A nanobody against adenylyl-sulfate kinase

The target was adenylyl-sulfate kinase from Planctomycetia: MLIAMAGLPGSGKSTLASRLAEALGGVVLSKDVVRAALFAPSVLDYSAAQDEIAMSAVYRAADYILRADPGRAVFLDGRTFSKPGQLDAPIALAASLNQPLQVIECACSDTLACARLEADHRAGTHPAGNRTPEMYAGVRAAAVPLTVPRLTLDTGALSLEDCVSRALAYLSRH

The starting nanobody, numbered sequentially along its chain, was: QVQLVESGGGLVQPGRSLRLSCAASGYTGIFSYMAWYRQAPGKQRELVASISVNGFTYYADSVKGRFTISRDNGKNTVYLQMNSLKPEDTAVYYCNVGVLAYWGQGTQVTVSS

Modelled complex:
């Protein structure tokens, strides 16, 4: 099963993905982790080109995993999927594997998202060093609503446990 | 070829217990995810309980505290202990291994006085 985690930075999608992967015995393929591993600090620039290289590696790993184990849950994390065409590659990959693409969208208020980004930065736990209020504002301004079938979870209104339960119920149906 | 064989279904009175078993064969290694689903007449199939290779368990709200899922990795077998059975638990119970990947034929559970 291929699952795209959609949502703006700080929406809680990475936390939810990790919990769902634990619950399903699945794996999370994180763009931000892959980019940090491929590009040493002296060459890391957070460019669109580095993003595409990291995502290319993520998609190749997902293909390998799901061909070897079709029953694995594979979560795509680290792309917002909020721009036109960002779902084209995961759709094509799922089709090539003869699997549907599942989409889970995490949403919250801008205030809560920024507070989460600041908390992550203070803890020093996120692999991406560019998670700032300015970065969030740029991504938010460029975002368009998703039009594909999906589950949308308000991570500001729902507890993590409620989000996990709703996501597991959703994934169990398709 | 992955094959799943469910057993332990039957007709029982309310308040009684049943233990379902599902043995998987034709797979090398340990399944990442094992689950029990059920489908009552005229209803959609629903997830009852799941267990991951990491030992994480999930239960539907309607069965929490009554049902227990467990697995034996040495036998590639998943179990569902169903206590305090109610008429609303009446369904065909399906074994699933891998996320929606492999399915058993189902075993009937009927709870009736």
């Amino acid at each position: 099963m291929l699952i795209a985690m959609a949502g703006l930075p700080g929406s809680g999608k990475s936390t939810l993905a990790s919990r769902l992967a634990e619950a399903l015995g699945g794996v999370v393929l994180s763009k931000d982790v892959v980019r940090a591993a491929l590009f040493a600090p002296s060459v890391l620039d957070y460019s669109a080109a580095q993003d595409e290289i990291a995502m290319s590696a993520v998609y190749r790993a997902a293909d390998y995993i799901l061909r070897a184990d079709p029953g694995r849950a594979v979560f795509l994390d680290g792309r917002t999927f909020s721009k036109p065409g960002q779902l084209d590659a995961p759709i094509a990959l799922a089709a090539s594997l003869n699997q549907p693409l599942q989409v889970i969208e995490c949403a919250c208020s801008d205030t809560l998202a920024c507070a989460r980004l600041e908390a992550d930065h203070r803890a020093g736990t996120h692999p991406a060093g560019n998670r700032t209020p300015e970065m969030y504002a740029g991504v938010r301004a460029a975002a368009v609503p998703l039009t594909v079938p999906r589950l949308t979870l308000d991570t500001g209104a729902l507890s993590l446990e409620d989000c996990v339960s709703r996501a597991l119920a959703y994934l169990s149906r398709h | 070829q992955v094959q799943l064989v469910e057993s332990g279904g039957g007709l029982v009175q309310p308040g009684r217990s049943l233990r379902l078993s599902c043995a998987a064969s034709g797979y090398t290694g340990i399944f990442s995810y094992m689950a029990w689903y059920r489908q009552a007449p005229g209803k959609q199939r629903e997830l009852v309980a799941s267990i991951s290779v990491n030992g994480f368990t999930y239960y539907a709200d309607s069965v929490k505290g009554r049902f227990t899922i467990s697995r034996d990795n040495g036998k590639n077998t998943v179990y569902l202990q169903m206590n305090s059975l109610k008429p609303e638990d009446t369904a065909v119970y399906y074994c699933n291994v891998g996320v929606l990947a492999y399915w058993g034929q189902g075993t009937q559970v009927t709870v009736s006085s």

All structures and changes in binding described here came from computation rather than experiment.

The first variant carried Y33→N in the nanobody's CDR1, and its predicted affinity was far lower than that of the template, meaning the best design so far. Y33 had rested against the target's L24, near the end of a helix. With asparagine, no reliable complex emerged, perhaps because a short polar side chain could not cover a leucine as an aromatic ring could.

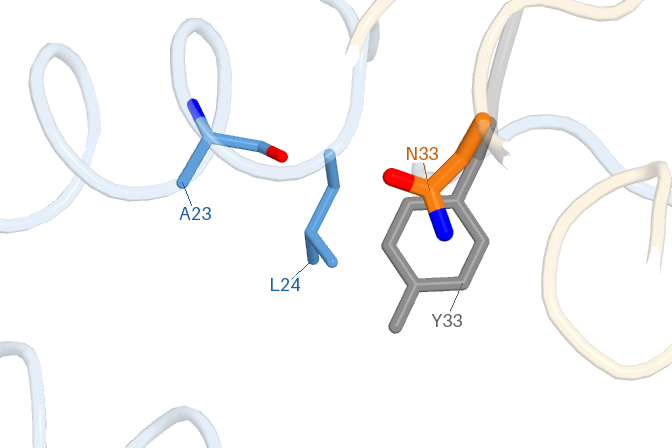
Y33→N overlaid on the earlier pose near target A23 and L24, with the old side chain gray, the new one orange and target residues blue. In every panel, a dashed line is a polar contact in that particular model; the discussion ignores those that don't recur across predictions.

Pairing G98→T with L100→Y in CDR3 sent computed binding sharply down. G98 had only grazed target G71, while L100 had lain against M1, S172 and H174, where the two ends of the target chain met. The variant had no dependable pose, and either replacement could have been responsible.

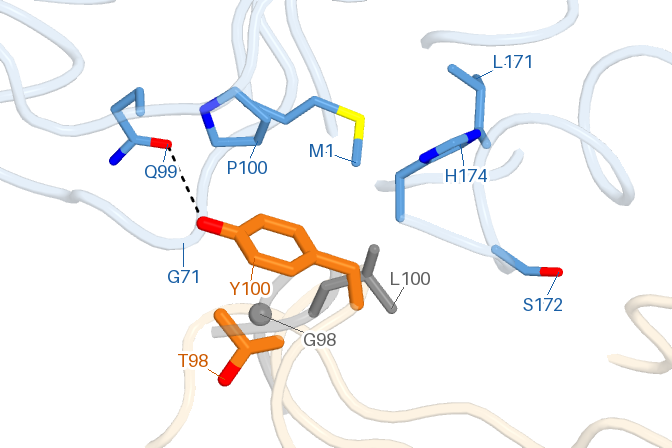
G98→T and L100→Y with target M1, G71, L171, S172 and H174.

With F56→T in CDR2, predicted affinity was lower. Phenylalanine had leaned on target E22, and threonine touched both E22 and A23. Reaching another residue was evidently not enough, possibly because threonine offered this helix less nonpolar surface.

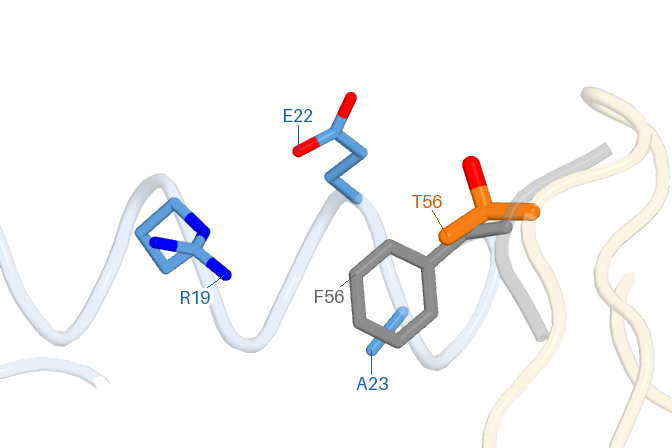
F56→T beside target R19, E22 and A23.

Computed binding also went down with S32→Y in CDR1. The small serine had sat against target G25 and R72, both in loops. Tyrosine left the placement of the nanobody uncertain, suggesting that a large ring was hard to accommodate there.

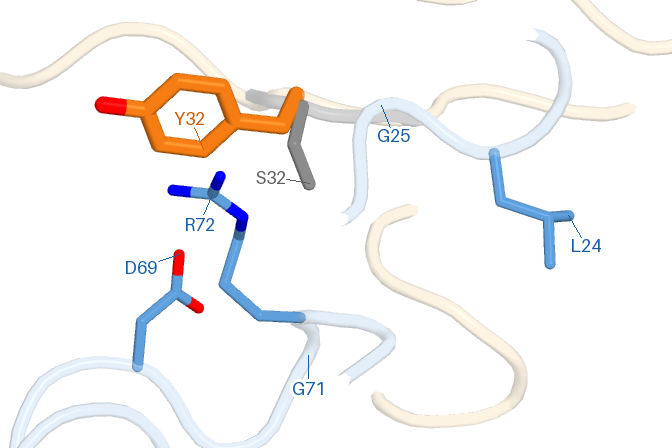
S32→Y among target L24, G25, D69, G71 and R72.

The CDR2 replacement N54→L gave a much lower predicted affinity. N54 had made only glancing contact with target E22 and G25, yet the leucine variant found no convincing pose. Those contacts did not explain so large a loss, although leucine would have removed any chance of side-chain hydrogen bonding.

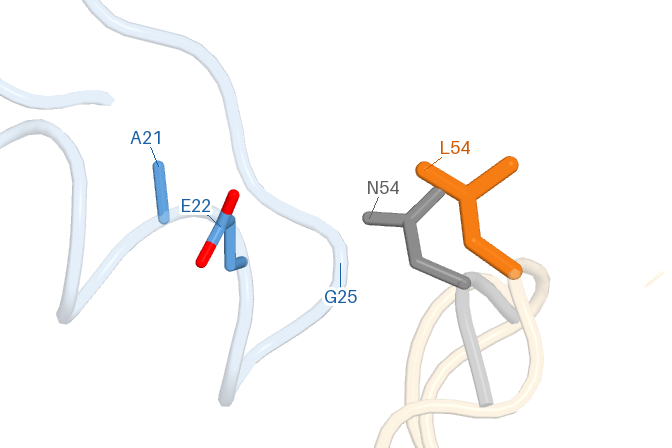
N54→L near target A21, E22 and G25.

The next variant combined F56→V in CDR2 with A101→V in CDR3, and computed binding went up. V56 lay against target E22 and A23. Where A101 had hardly reached target G71, V101 settled against P70 and G71, a loop surface suited to a compact nonpolar group. The nanobody's N54 also gained a hydrogen bond to the backbone of E22. Neither valine was tested alone, so the credit belonged to the pair, and both entered the template.

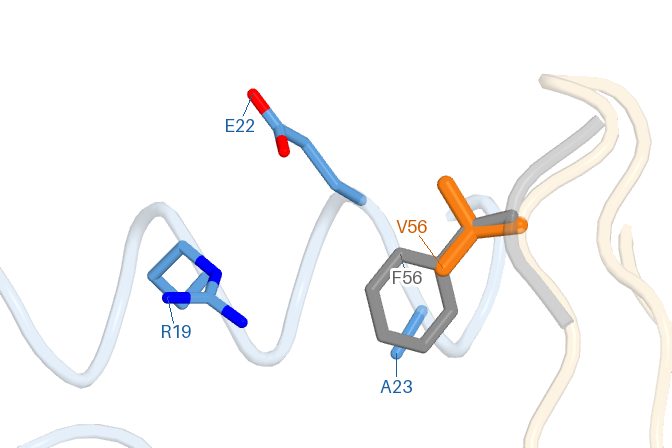
F56→V beside target R19, E22 and A23.

On that template, V99→K in CDR3 lowered predicted affinity drastically. V99 had nestled against target M1 and L24 while its backbone hydrogen-bonded to that of G71. With lysine there was no trustworthy complex. A likely reason was the cost of placing a charge against two hydrophobic side chains.

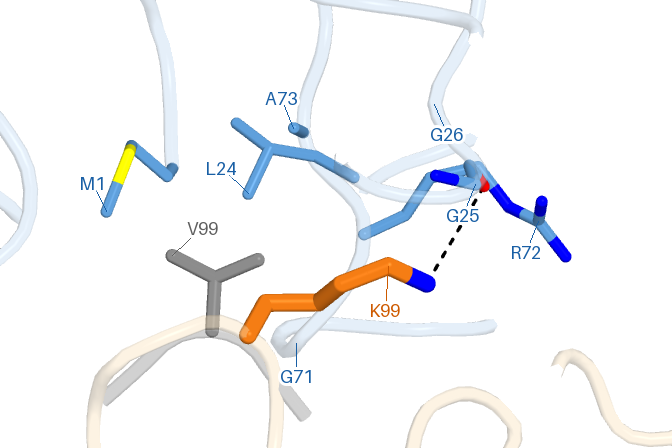
V99→K amid target M1, L24, G71, R72 and A73.

Computed binding fell steeply when V56→I was combined with G98→N. V56 had covered target E22 and A23, G98 had brushed G71, and the variant could not be placed with confidence. Isoleucine added just one carbon, whereas asparagine put a side chain where there had been none. That made position 98 the likelier culprit, though the two effects were not separated.

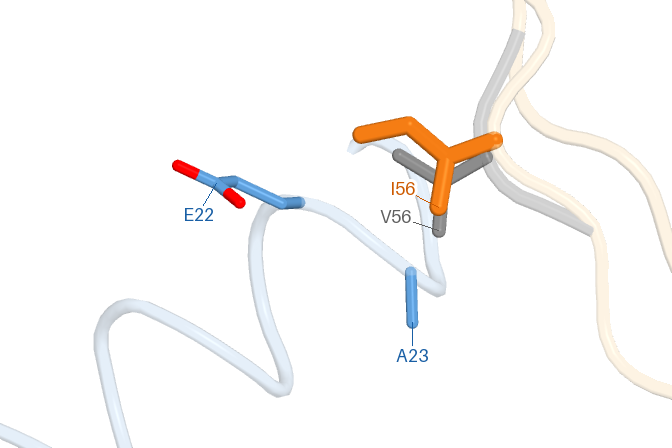
V56→I overlaid on the earlier pose beside target E22 and A23.

For V101→Q, predicted affinity was far below the template's. The valine's fit against target P70 and G71 gave way to an uncertain pose. Glutamine, longer and polar, was probably a poor partner for the proline ring.

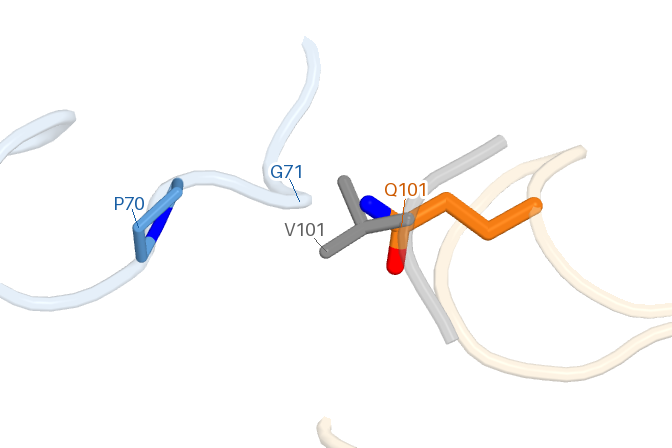
V101→Q next to target P70 and G71.

At the same position, V101→W also brought computed binding down heavily. Tryptophan offered plenty of nonpolar surface, but no reliable arrangement replaced the valine's contact with target P70 and G71. Together, these two variants suggested that size mattered here, and that hydrophobicity alone was insufficient.

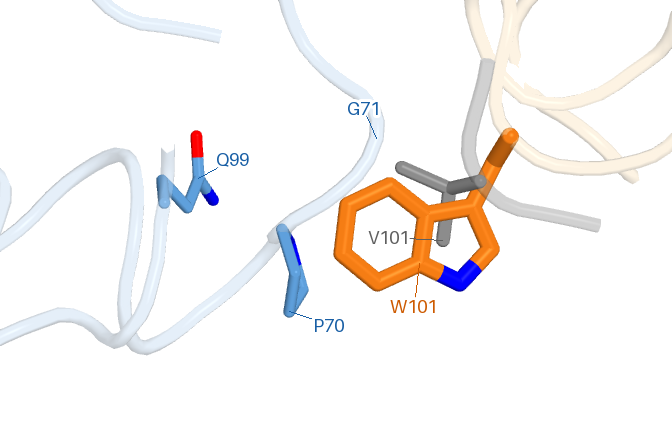
V101→W with target P70, G71 and Q99.

A variant with S52→T in CDR2 and G98→R in CDR3 had a much lower predicted affinity. S52 had hydrogen-bonded to the backbone of target E22 and fitted against A23 and L24, while G98 had skimmed G71. No dependable pose remained. Threonine's extra methyl group might have crowded the helix, or arginine might have disturbed CDR3.

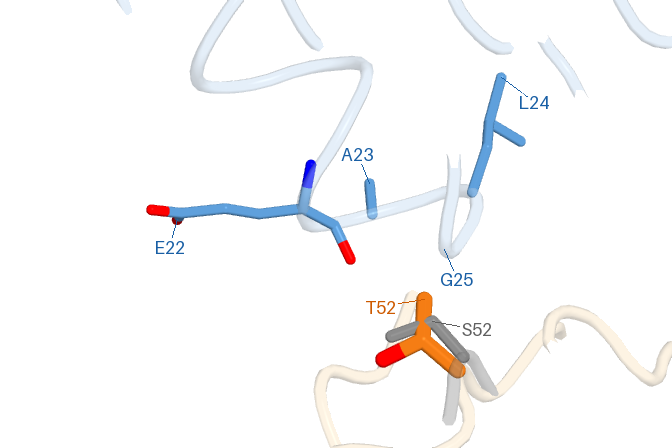
S52→T overlaid on the earlier pose near target E22, A23, L24 and G25.

With V99→L and L100→G together, computed binding went down. L99 kept the contacts with target M1 and L24 and added A73, but the backbone hydrogen bond to G71 disappeared. G100 made no consistent contact where leucine had touched M1 and S172. Either loss could have outweighed the new contact.

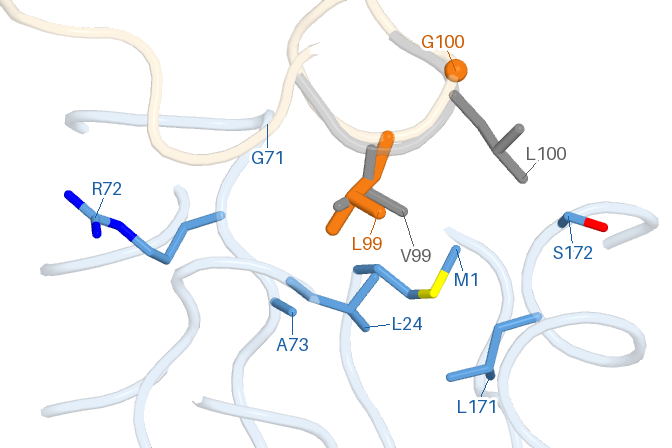
V99→L and L100→G with target M1, L24, G71, A73 and S172.

Predicted affinity was higher with L100→R alone. Arginine preserved the leucine's contacts with target M1 and S172, extended to R173 and H174, and hydrogen-bonded to the backbone of S172 and H174. The end of a helix typically exposes carbonyl oxygens, so arginine plausibly suited this spot by offering them donors while its long stem kept the packing. R100 joined the two valines in the template.

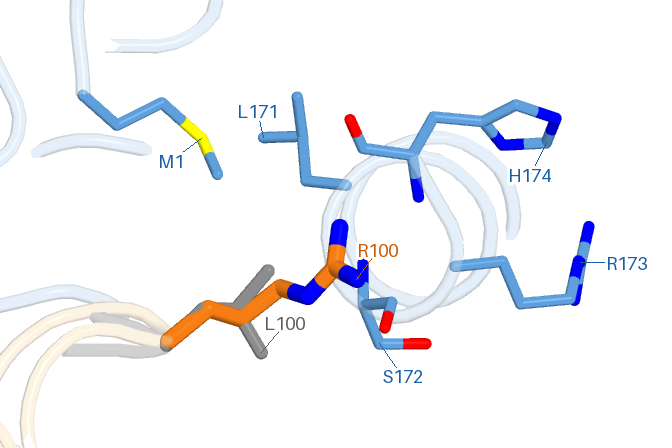
L100→R with target M1, L171, S172, R173 and H174.

Further along CDR3, Y102→N made computed binding drop a long way. Y102 had scarcely touched target P70, so direct contact did little to explain why the variant lacked a credible pose. The ring may have helped support the nanobody's own loop.

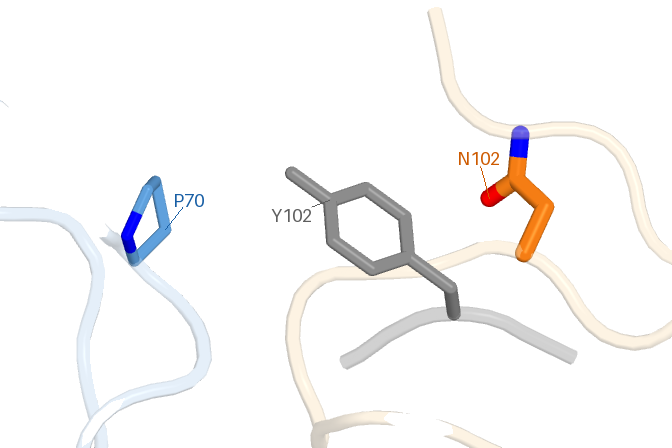
Y102→N overlaid on the earlier pose near target P70.

Removing a single hydroxyl through Y33→F lowered predicted affinity. F33 still rested on target L24, but the nanobody's framework residue Y37 lost a hydrogen bond to the backbone of target S172. Taken with the asparagine variant, this suggested that the ring supplied the packing while the hydroxyl helped in some less direct way.

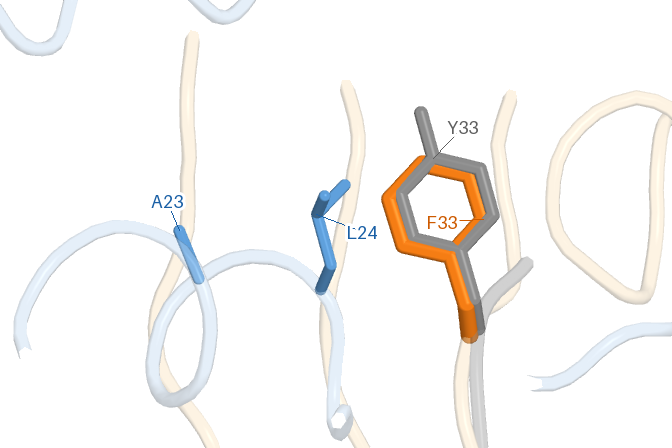
Y33→F beside target A23 and L24.

Computed binding was far weaker with G98→Y. The glycine's faint contact with target G71 was replaced by an unresolved pose. Because this replacement stood alone, it showed that a change at 98 could be enough to cause a large loss. CDR3 may have needed the space or the backbone freedom of glycine, which would also fit the threonine, asparagine and arginine variants.

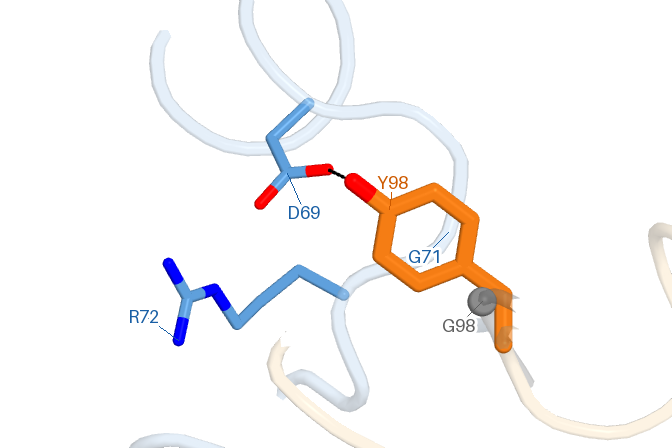
G98→Y near target D69, G71 and R72.

The CDR2 replacement Y58→F left predicted affinity essentially unchanged, and the template kept its tyrosine. Both rings lay against S165 and L168 on the target's C-terminal helix. Here the hydroxyl appeared dispensable, in contrast to position 33.

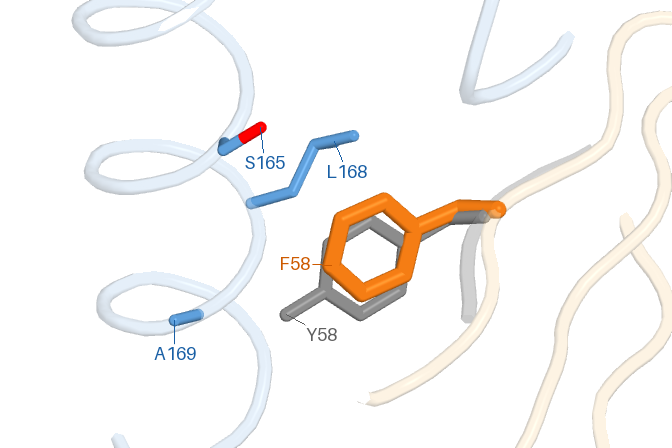
Y58→F with target S165, L168 and A169.

With S32→P in CDR1, computed binding went up. Proline touched target G25 and R72, as serine had, and the nanobody's Y27 now packed against and hydrogen-bonded to target D69. Compact where tyrosine had been bulky, proline may have held CDR1 in a shape that brought Y27 to the target. The hydrogen bond from Y37 to target S172 was lost here too, so it was not essential for a gain. P32 was retained.

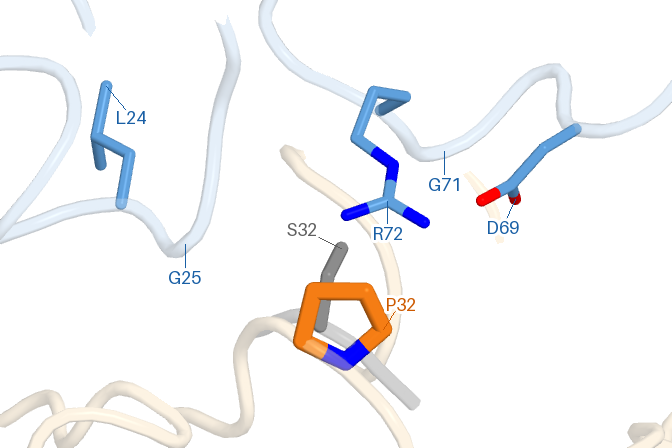
S32→P among target L24, G25, D69, G71 and R72.

The best design overall therefore carried S32→P, F56→V, L100→R and A101→V. It had a confidently modelled interface and a far higher predicted affinity than the starting nanobody.

Its sequence was: QVQLVESGGGLVQPGRSLRLSCAASGYTGIFPYMAWYRQAPGKQRELVASISVNGVTYYADSVKGRFTISRDNGKNTVYLQMNSLKPEDTAVYYCNVGVRVYWGQGTQVTVSS

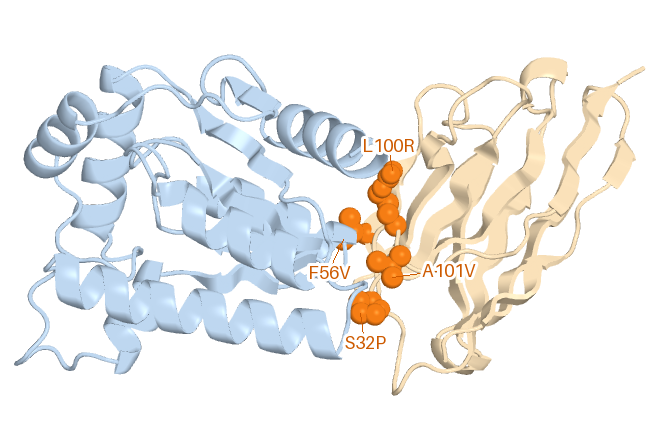
The final complex, with the target pale blue, the nanobody pale orange and side chains that differ from the start as orange spheres.

So what did this target want from a binder? On its hydrophobic M1 and L24, the predictions favored a compact nonpolar V99, whose backbone bonded to target G71, and a tyrosine at 33. Along target E22 and A23, they favored S52 and N54 as hydrogen-bonding partners for the backbone, with V56 alongside, though that valine's gain was shared with V101. The target's C-terminal helix accepted either tyrosine or phenylalanine at 58 and met the framework's Y37 and L47, while its tip was best served by the long, hydrogen-bonding R100. Around the target loop from D69 to R72, the preferred arrangement was a small nonpolar V101 and a compact P32, with Y27 reaching D69.

The predictions argued against a charge at nanobody position 99, large side chains at 32 or 101, and a threonine at 56. They also favored leaving N54, G98 and Y102 alone, since even residues that had hardly touched the target proved costly to replace in the models.